Interviewer: A phenylalanine sits amid the hydrophobic face of one helix in our target, a PPOX class F420-dependent oxidoreductase from Actinomycetota. An 84-residue, three-helix minibinder covers that face and the more polar surface beside it.

The target is: MGITNIASEKYLSFTTYRKDGTPKSTPVWIADLQDGTIGFTSASSSWKVKRLANNSSVLLQPSDARGKVKEGTEPVSATAVASTEDFSRVGGAVQKKYGMQFKAIMVFGKLMKLLGRGSGTDTAIIVTPL

The starting binder is: EEELEELSEEAEAKIFELMKIIYLQVISSNGNSPEEVFDETMQDFKMQFKDATSDDDDDDVDDEVESLFKYFYYFYRIFLRLIL

Predicted structure:
């Protein structure tokens, strides 16, 4: 089962690891990048990006929006890297997939910035199969 | 408890813009209830908020952020029920 098979899911549980090996999981959007990889965008200041700098090993598993993994599925192992150079390309793929939901997130982000809470997305995370 | 204080005109405009987008999602959906669409949208917002602001992925939300989401839910119950 290739990693691109799970790219059709609306949400994946994305697991990164602290230096001490502790797993940390969060739901993410995901887009097929059409080259054997999948990806999404994130804030470069986020903990998932910081953890990837130390350990590129990740797990992905189909989930709901709250991060509850789907019954009957298995986690998929992969590597992931952050890439600011790919931000526009990957962001475009996410926008194409999520449509109006993407627009809602963009407006929400602007609202949070107006309220003094949060920073914007500015990097891609590209996920490559083992 | 907090009353809804005077938000800036820009913030109020963004809130109305969000409610319009959510409405469009509801009328474009195939069979999903307005409550289901709204709930998933709120989870998308929480996902984005945690990505942008957390030093750790612990999912505890402070009282101020929780109050904001309660205000979104309150606006949804009043505003979208009146339109739908």
């Amino acid at each position: 089962m290739g990693i691109t098979n799970i790219a059709s899911e609306k949400y994946l549980s994305f697991t990164t690891y602290r230096k001490d090996g502790t797993p940390k999981s969060t739901p993410v959007w995901i887009a097929d990048l059409q080259d054997g990889t999948i990806g999404f965008t994130s804030a470069s200041s986020s903990w998932k990006v910081k953890r990837l700098a130390n350990n590129s090993s990740v797990l992905l598993q189909p989930s709901d929006a709250r991060g509850k993994v789907k019954e009957g599925t298995e986690p998929v192992s992969a590597t992931a890297v952050a890439s600011t150079e790919d931000f526009s390309r990957v962001g475009g793929a996410v926008q194409k997939k999520y449509g109006m939901q993407f627009k809602a997130i963009m407006v929400f982000g602007k609202l949070m910035k107006l309220l003094g809470r949060g920073s914007g997305t500015d990097t891609a995370i590209i996920v490559t199969p083992l | 408890e907090e009353e809804l204080e005077e938000l800036s005109e820009e913030a109020e405009a963004k809130i109305f813009e969000l409610m319009k987008i959510i409405y469009l999602q509801v009328i474009s959906s195939n069979g999903n209830s307005p409550e289901e669409v709204f709930d998933e949208t709120m989870q998308d917002f929480k996902m984005q908020f945690k990505d942008a602001t957390s030093d750790d992925d612990d999912d505890d939300v402070d009282d101020e952020v929780e109050s904001l989401f309660k205000y979104f839910y309150y606006f949804y119950r009043i505003f979208l029920r009146l339109i739908l």

What kind of evidence do we have?

Designer: Every structure and outcome here is a computed prediction, and none comes from a binding measurement. Each variant is compared with the baseline, the best design so far.

Interviewer: What does I21E do in the binder's first helix?

Designer: It scores far below the baseline. I21 rests against target K103 and A104, and glutamate keeps both contacts while adding a salt bridge to K103. Placing a charge against this largely hydrophobic helix probably costs more than the bridge repays.

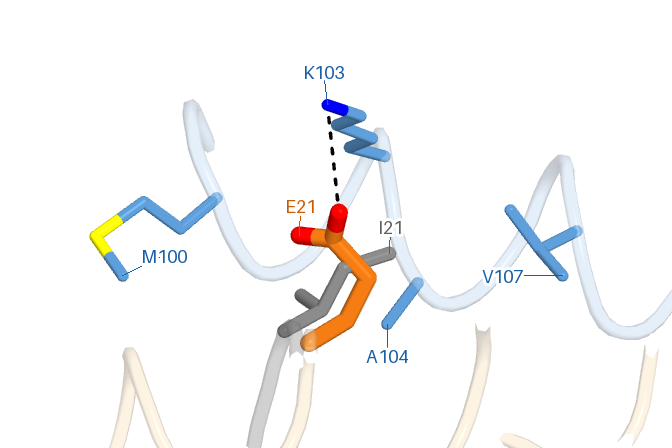
I21E beside target M100, K103, A104 and V107, with the old side chain gray, the new one orange and target residues blue. Only one of the repeated predictions is pictured each time, with dashes for its possible hydrogen bonds; a bond that most other predictions lack is treated as absent in the text.

Interviewer: How about F45L and A52S in the second helix, with E64V in the third?

Designer: Predicted binding is improved, and all three swaps enter the baseline. L45 keeps target I105 and F108 but lets go of A104. S52 settles against target G118, which alanine only grazed, and V64 makes fuller contact with target R117 than glutamate did. The fit may be closer overall, but no single swap can take the credit.

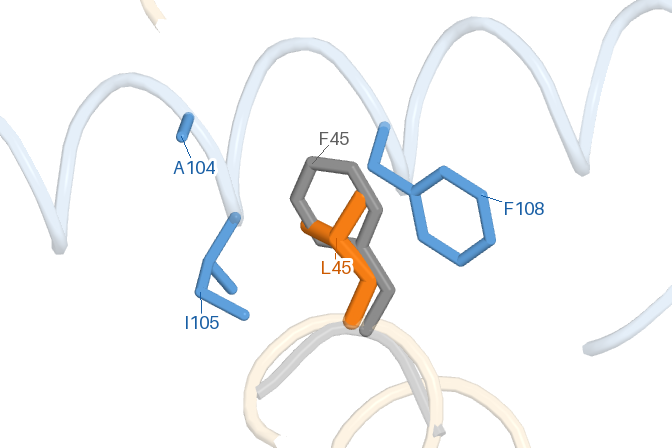
F45L with target A104, I105 and F108.

Interviewer: And E40S, D51N and L68R together?

Designer: This variant is predicted to bind far worse. In the second helix, S40 loses target Y11 and the salt bridge to K10, while N51 has backbone hydrogen bonding to target K48 in place of a salt bridge. In the third, R68 leaves target L111 for R117. Giving up charge pairs and a hydrophobic contact at once may be too costly.

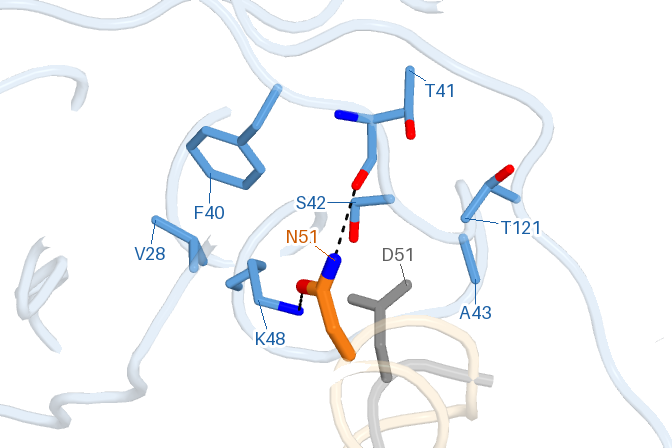
D51N among target V28, S42, A43 and K48.

Interviewer: What happens with A11M in the first helix?

Designer: Predicted binding is greatly reduced. Alanine only brushes target L111, L114 and L115, whereas methionine presses against all three. However, binder K14 loses target L114, and binder Q25 loses target Q101. I infer that extra bulk here disturbs how the helix sits.

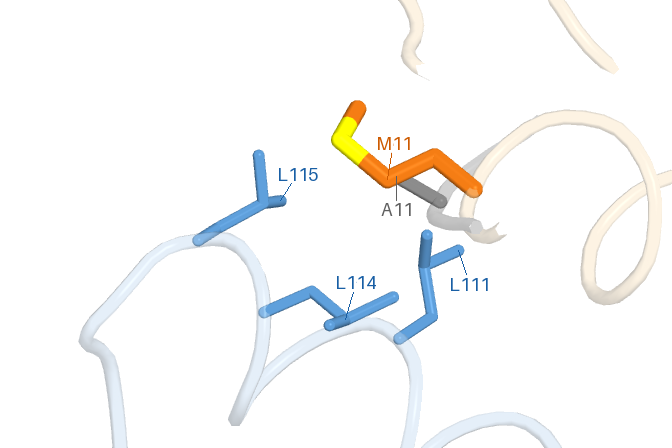
A11M facing target L111, L114 and L115.

Interviewer: Suppose E10R is combined with L45F, restoring that phenylalanine.

Designer: The pair scores far below the baseline. R10 touches target L114 as glutamate did, and F45 regains target A104, but binder K14 and I15 lose contacts along the target helix. The larger ring might shift the packing, or arginine might be unwelcome near target K110.

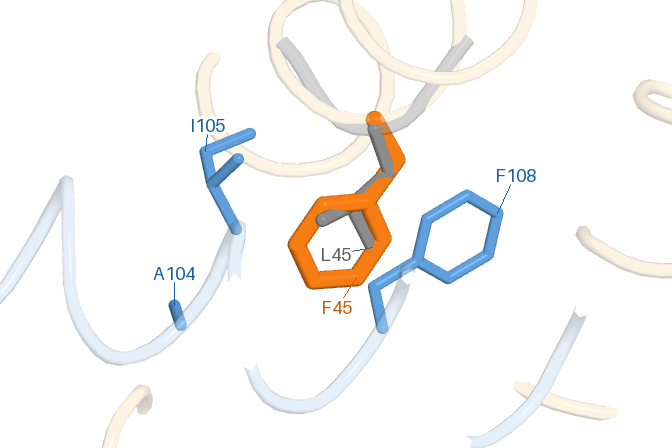
L45F against target A104, I105 and F108.

Interviewer: What about E17V with D56Y, in the loop after the second helix?

Designer: Predicted binding is reduced. V17 keeps the contact with target V107. D56 had salt bridges to target R18 and R51 and leaned on W47, while tyrosine makes only a backbone hydrogen bond to W47. The lost charge is a plausible cause, though the swaps are not separated.

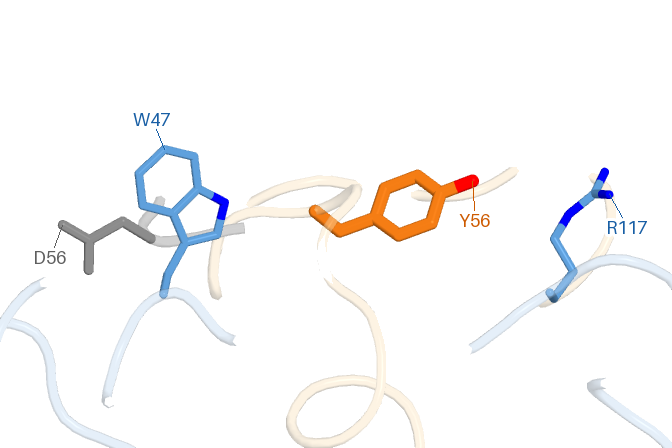
D56Y near target W47 and R117, with the old binder laid onto the new pose.

Interviewer: And D56E alone?

Designer: It scores below the baseline. Glutamate carries the same charge, yet loses target R18, R51 and W47 and finds no lasting partner. Charge alone seems insufficient, and aspartate's shorter reach probably suits this spot.

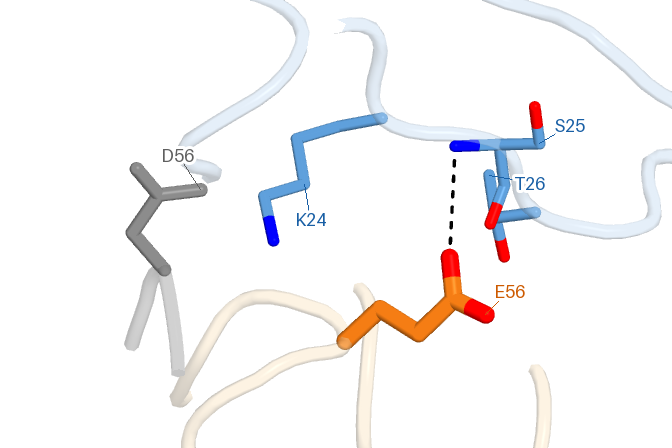
D56E with target K24, S25 and T26, the old binder superimposed on the new pose.

Interviewer: How does D56W fare with F69M in the third helix?

Designer: That variant is predicted to bind much worse. Tryptophan abandons the aspartate's partners for target R117, which loses its salt bridge to binder D62. M69 drops the phenylalanine's contact with target F108. Disrupted charge pairing around the binder loop may contribute.

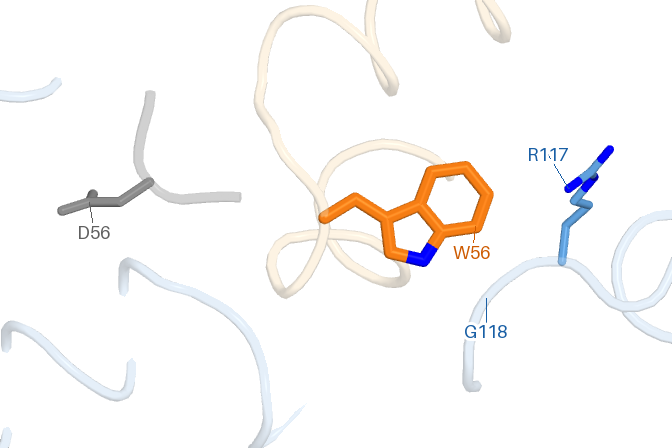
D56W beside target R117 and G118, with the old binder laid onto the new pose.

Interviewer: What do A11L and L18I do in the first helix?

Designer: They score below the baseline. L11 reaches target L111, L114 and L115, as methionine did. I18 keeps target F108 but exchanges A104 for V107, which binder I21 loses. This again suggests crowding at position 11, although L18I may share responsibility.

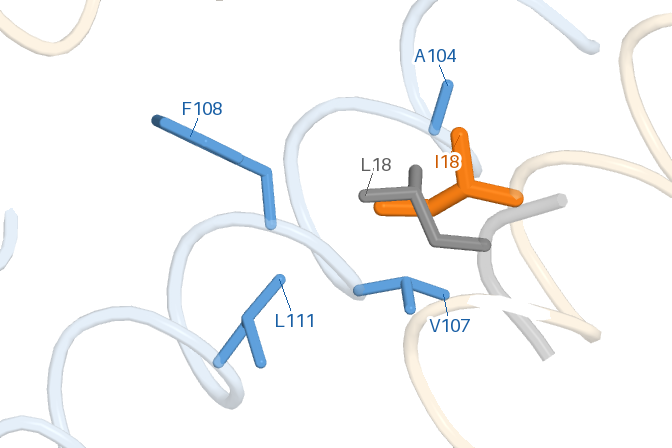
L18I among target A104, V107, F108 and L111.

Interviewer: And Q43Y in the second helix, with D56M?

Designer: Predicted binding is sharply reduced. Y43 lies against target A65 and R66 as glutamine did, but binder D39 loses its salt bridge to R66. M56 holds none of the aspartate's contacts. Both swaps could be costing charge pairs.

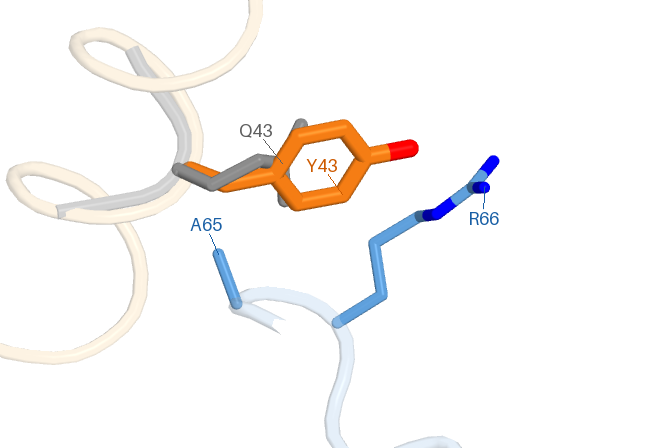
Q43Y next to target A65 and R66.

Interviewer: What does E17N do by itself?

Designer: It scores far below the baseline. E17 lies against target V107, presumably through the carbon portion of its side chain, and the shorter asparagine hardly reaches it. That modest change does not fully explain so large a drop.

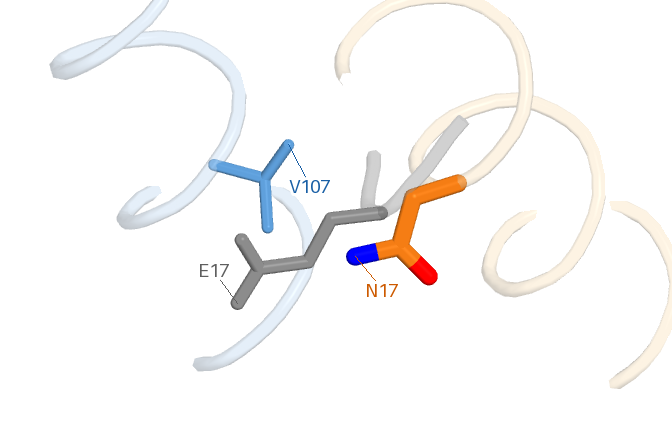
E17N opposite target V107.

Interviewer: How about D51N with F69I?

Designer: This variant is predicted to bind better, so both swaps are kept. N51 gives up the salt bridge to target K48 and makes a backbone hydrogen bond to target S42, while I69 loses target F108. Nearby, binder M47 gains target Y11, binder Q48 gains target W29, and binder S52 pairs backbone to backbone with target G120. Binder D56 shifts from target R18 and R51 to K48. The second helix may be seating better, though neither swap is isolated.

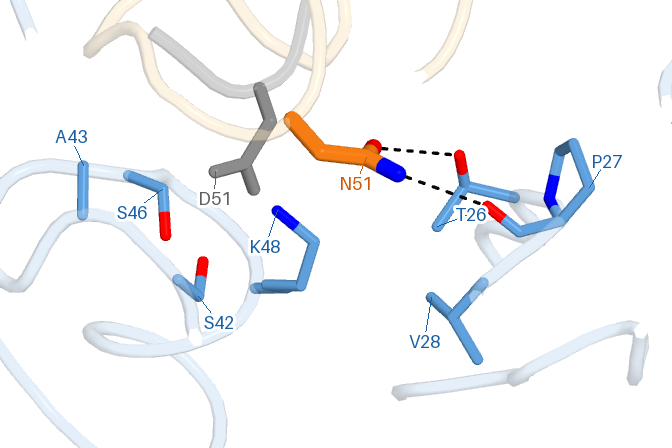
D51N surrounded by target T26, P27, S42 and K48.

Interviewer: What comes of L45M and M47I in that helix?

Designer: Predicted binding is reduced. M45 still meets target F108. I47 keeps target Y11 and P27 but trades V28 and W29 for A65, and binder N51 loses its bond to target S42. Branched isoleucine may follow this surface less well than flexible methionine.

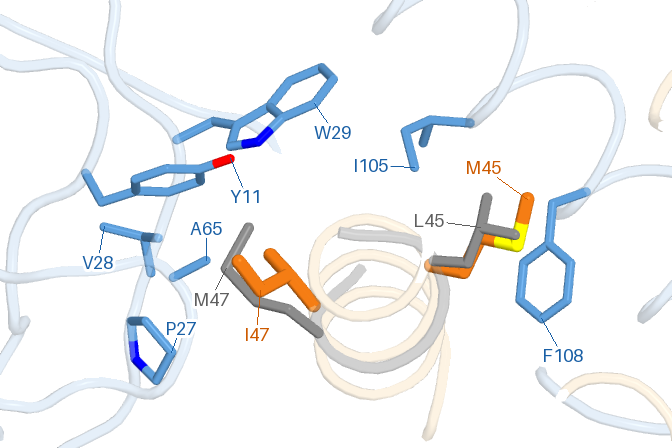
M47I and L45M with target Y11, P27, V28, W29, A65 and F108.

Interviewer: And L45K with D56Y?

Designer: They score far below the baseline. No reliable arrangement of the complex emerges, so only the old contacts can guide us. Lysine would put a charge against target F108, and tyrosine would replace an aspartate bonded to target W47 and K48. Either could be damaging.

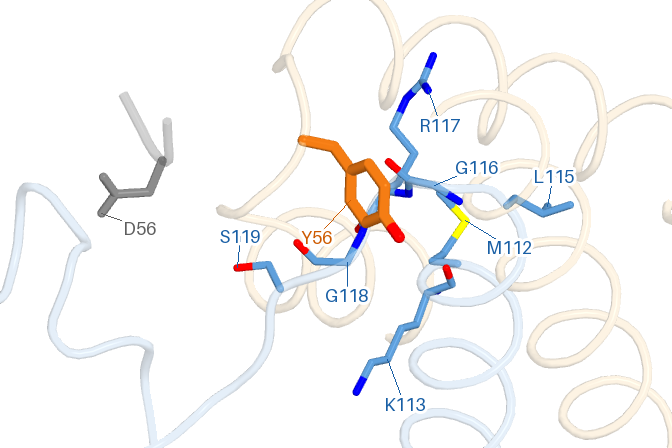
D56Y near target M112, L115 and R117, with the variant laid onto the earlier design's pose.

Interviewer: What about D39Y, N51V and S52L, all in the second helix?

Designer: The variant is predicted to bind far worse, and its placement is too uncertain to read contacts from. In the baseline, D39 pairs with target R66, while N51 and S52 make backbone bonds to target S42 and G120. Tyrosine removes the charge, and the hydrophobic replacements may hinder that close backbone approach.

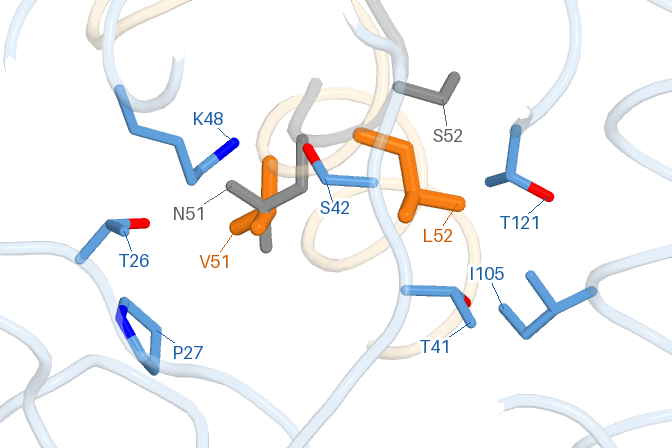
N51V and S52L near target T26, P27, S42, K48 and T121, with the variant laid onto the earlier design's pose.

Interviewer: How do Q43R and L68T fare?

Designer: Predicted binding is greatly reduced. R43 only skims target R66, where glutamine made contact, and binder D39 loses its bridge to that arginine. T68 touches target M112 but surrenders F108, L111 and L115. Charge repulsion and lost hydrophobic cover are both plausible causes.

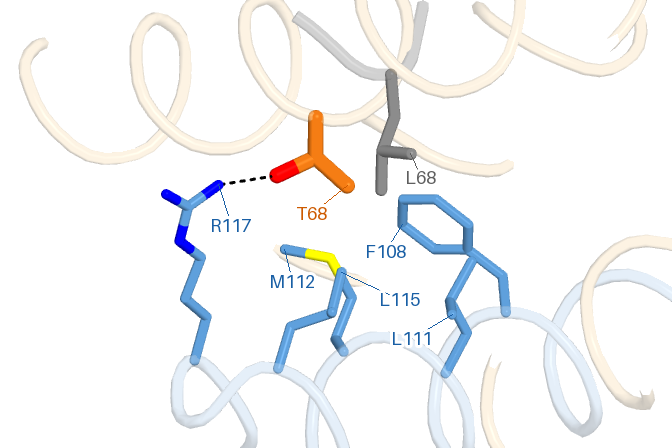
L68T facing target F108, L111, M112 and L115.

Interviewer: And Q43Y paired with S54W in the loop?

Designer: The pair scores far below the baseline. Y43 adds a hydrogen bond to target R66, while W54 stays against target S45 but loses the backbone bond to W47. Farther off, binder V64 and L68 lose target L115, and L68 also loses target F108, suggesting that the added bulk displaces the third helix.

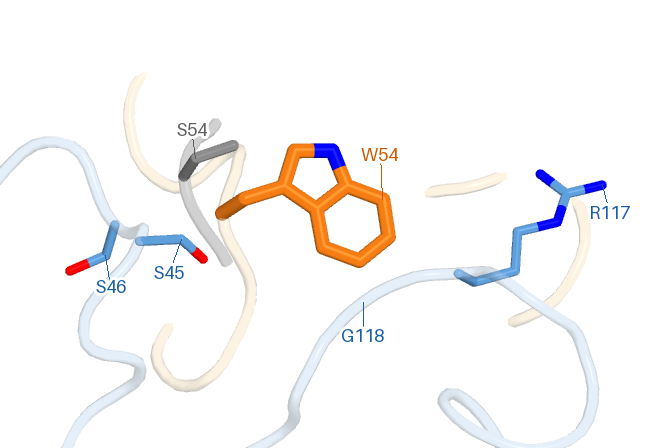
S54W with target S45, S46, R117 and G118.

Interviewer: What does T53Q do in the same loop?

Designer: It scores above the baseline and is kept. Threonine only grazed target A43, S45, S46 and S119, whereas glutamine hydrogen-bonds to the backbone of target G118. Binder S54 also gains a hydrogen bond to target S45. The longer polar side chain probably helps anchor the loop.

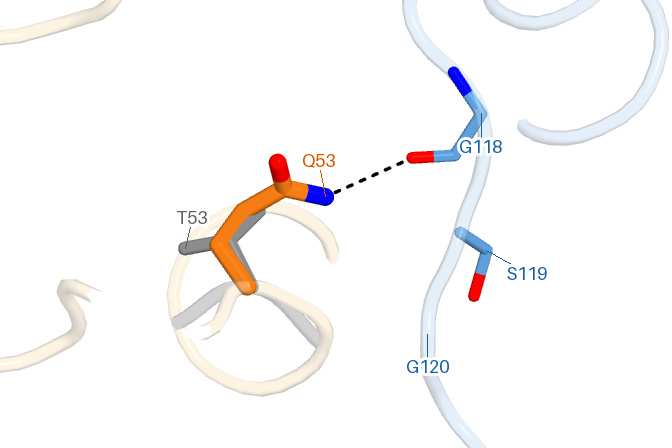
T53Q alongside target G118, S119 and G120.

Interviewer: Which design is best overall?

Designer: The one carrying F45L, D51N, A52S, T53Q, E64V and F69I. It is predicted to bind far better than the start, with a confidently modelled interface.

Its sequence is: EEELEELSEEAEAKIFELMKIIYLQVISSNGNSPEEVFDETMQDLKMQFKNSQSDDDDDDVDDVVESLIKYFYYFYRIFLRLIL

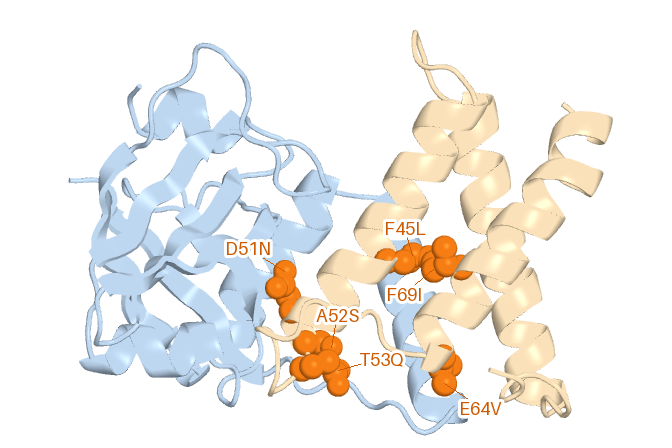
The whole final complex, with the target pale blue, the binder pale orange and side chains that differ from the start as orange spheres.

Interviewer: So what does this target want from a binder?

Designer: The predictions favor hydrophobic cover for the target helix around F108, supplied by binder I15, L18, I21, L45, F49, V64, V65, L68 and F72. Beside it, they favor flexible M47 and hydrogen-bonding D44 against target Y11 and W29. Acids at binder positions 39, 40, 56, 57 and 62 meet target R66, K10, K48, R51 and R117, respectively. Neutral polar residues at binder positions 51 to 54 bond with target S42, S45 and the backbone around G118 to G120.

Single swaps argue against glutamate at binder position 21 or 56, methionine at 11 and asparagine at 17. Combined swaps suggest, less firmly, avoiding charge at 45, polar residues at 68, and bulk at 43, 54 or 56. Added contacts do not guarantee improvement: the predictions favor side chains that fit while leaving their neighbors well seated.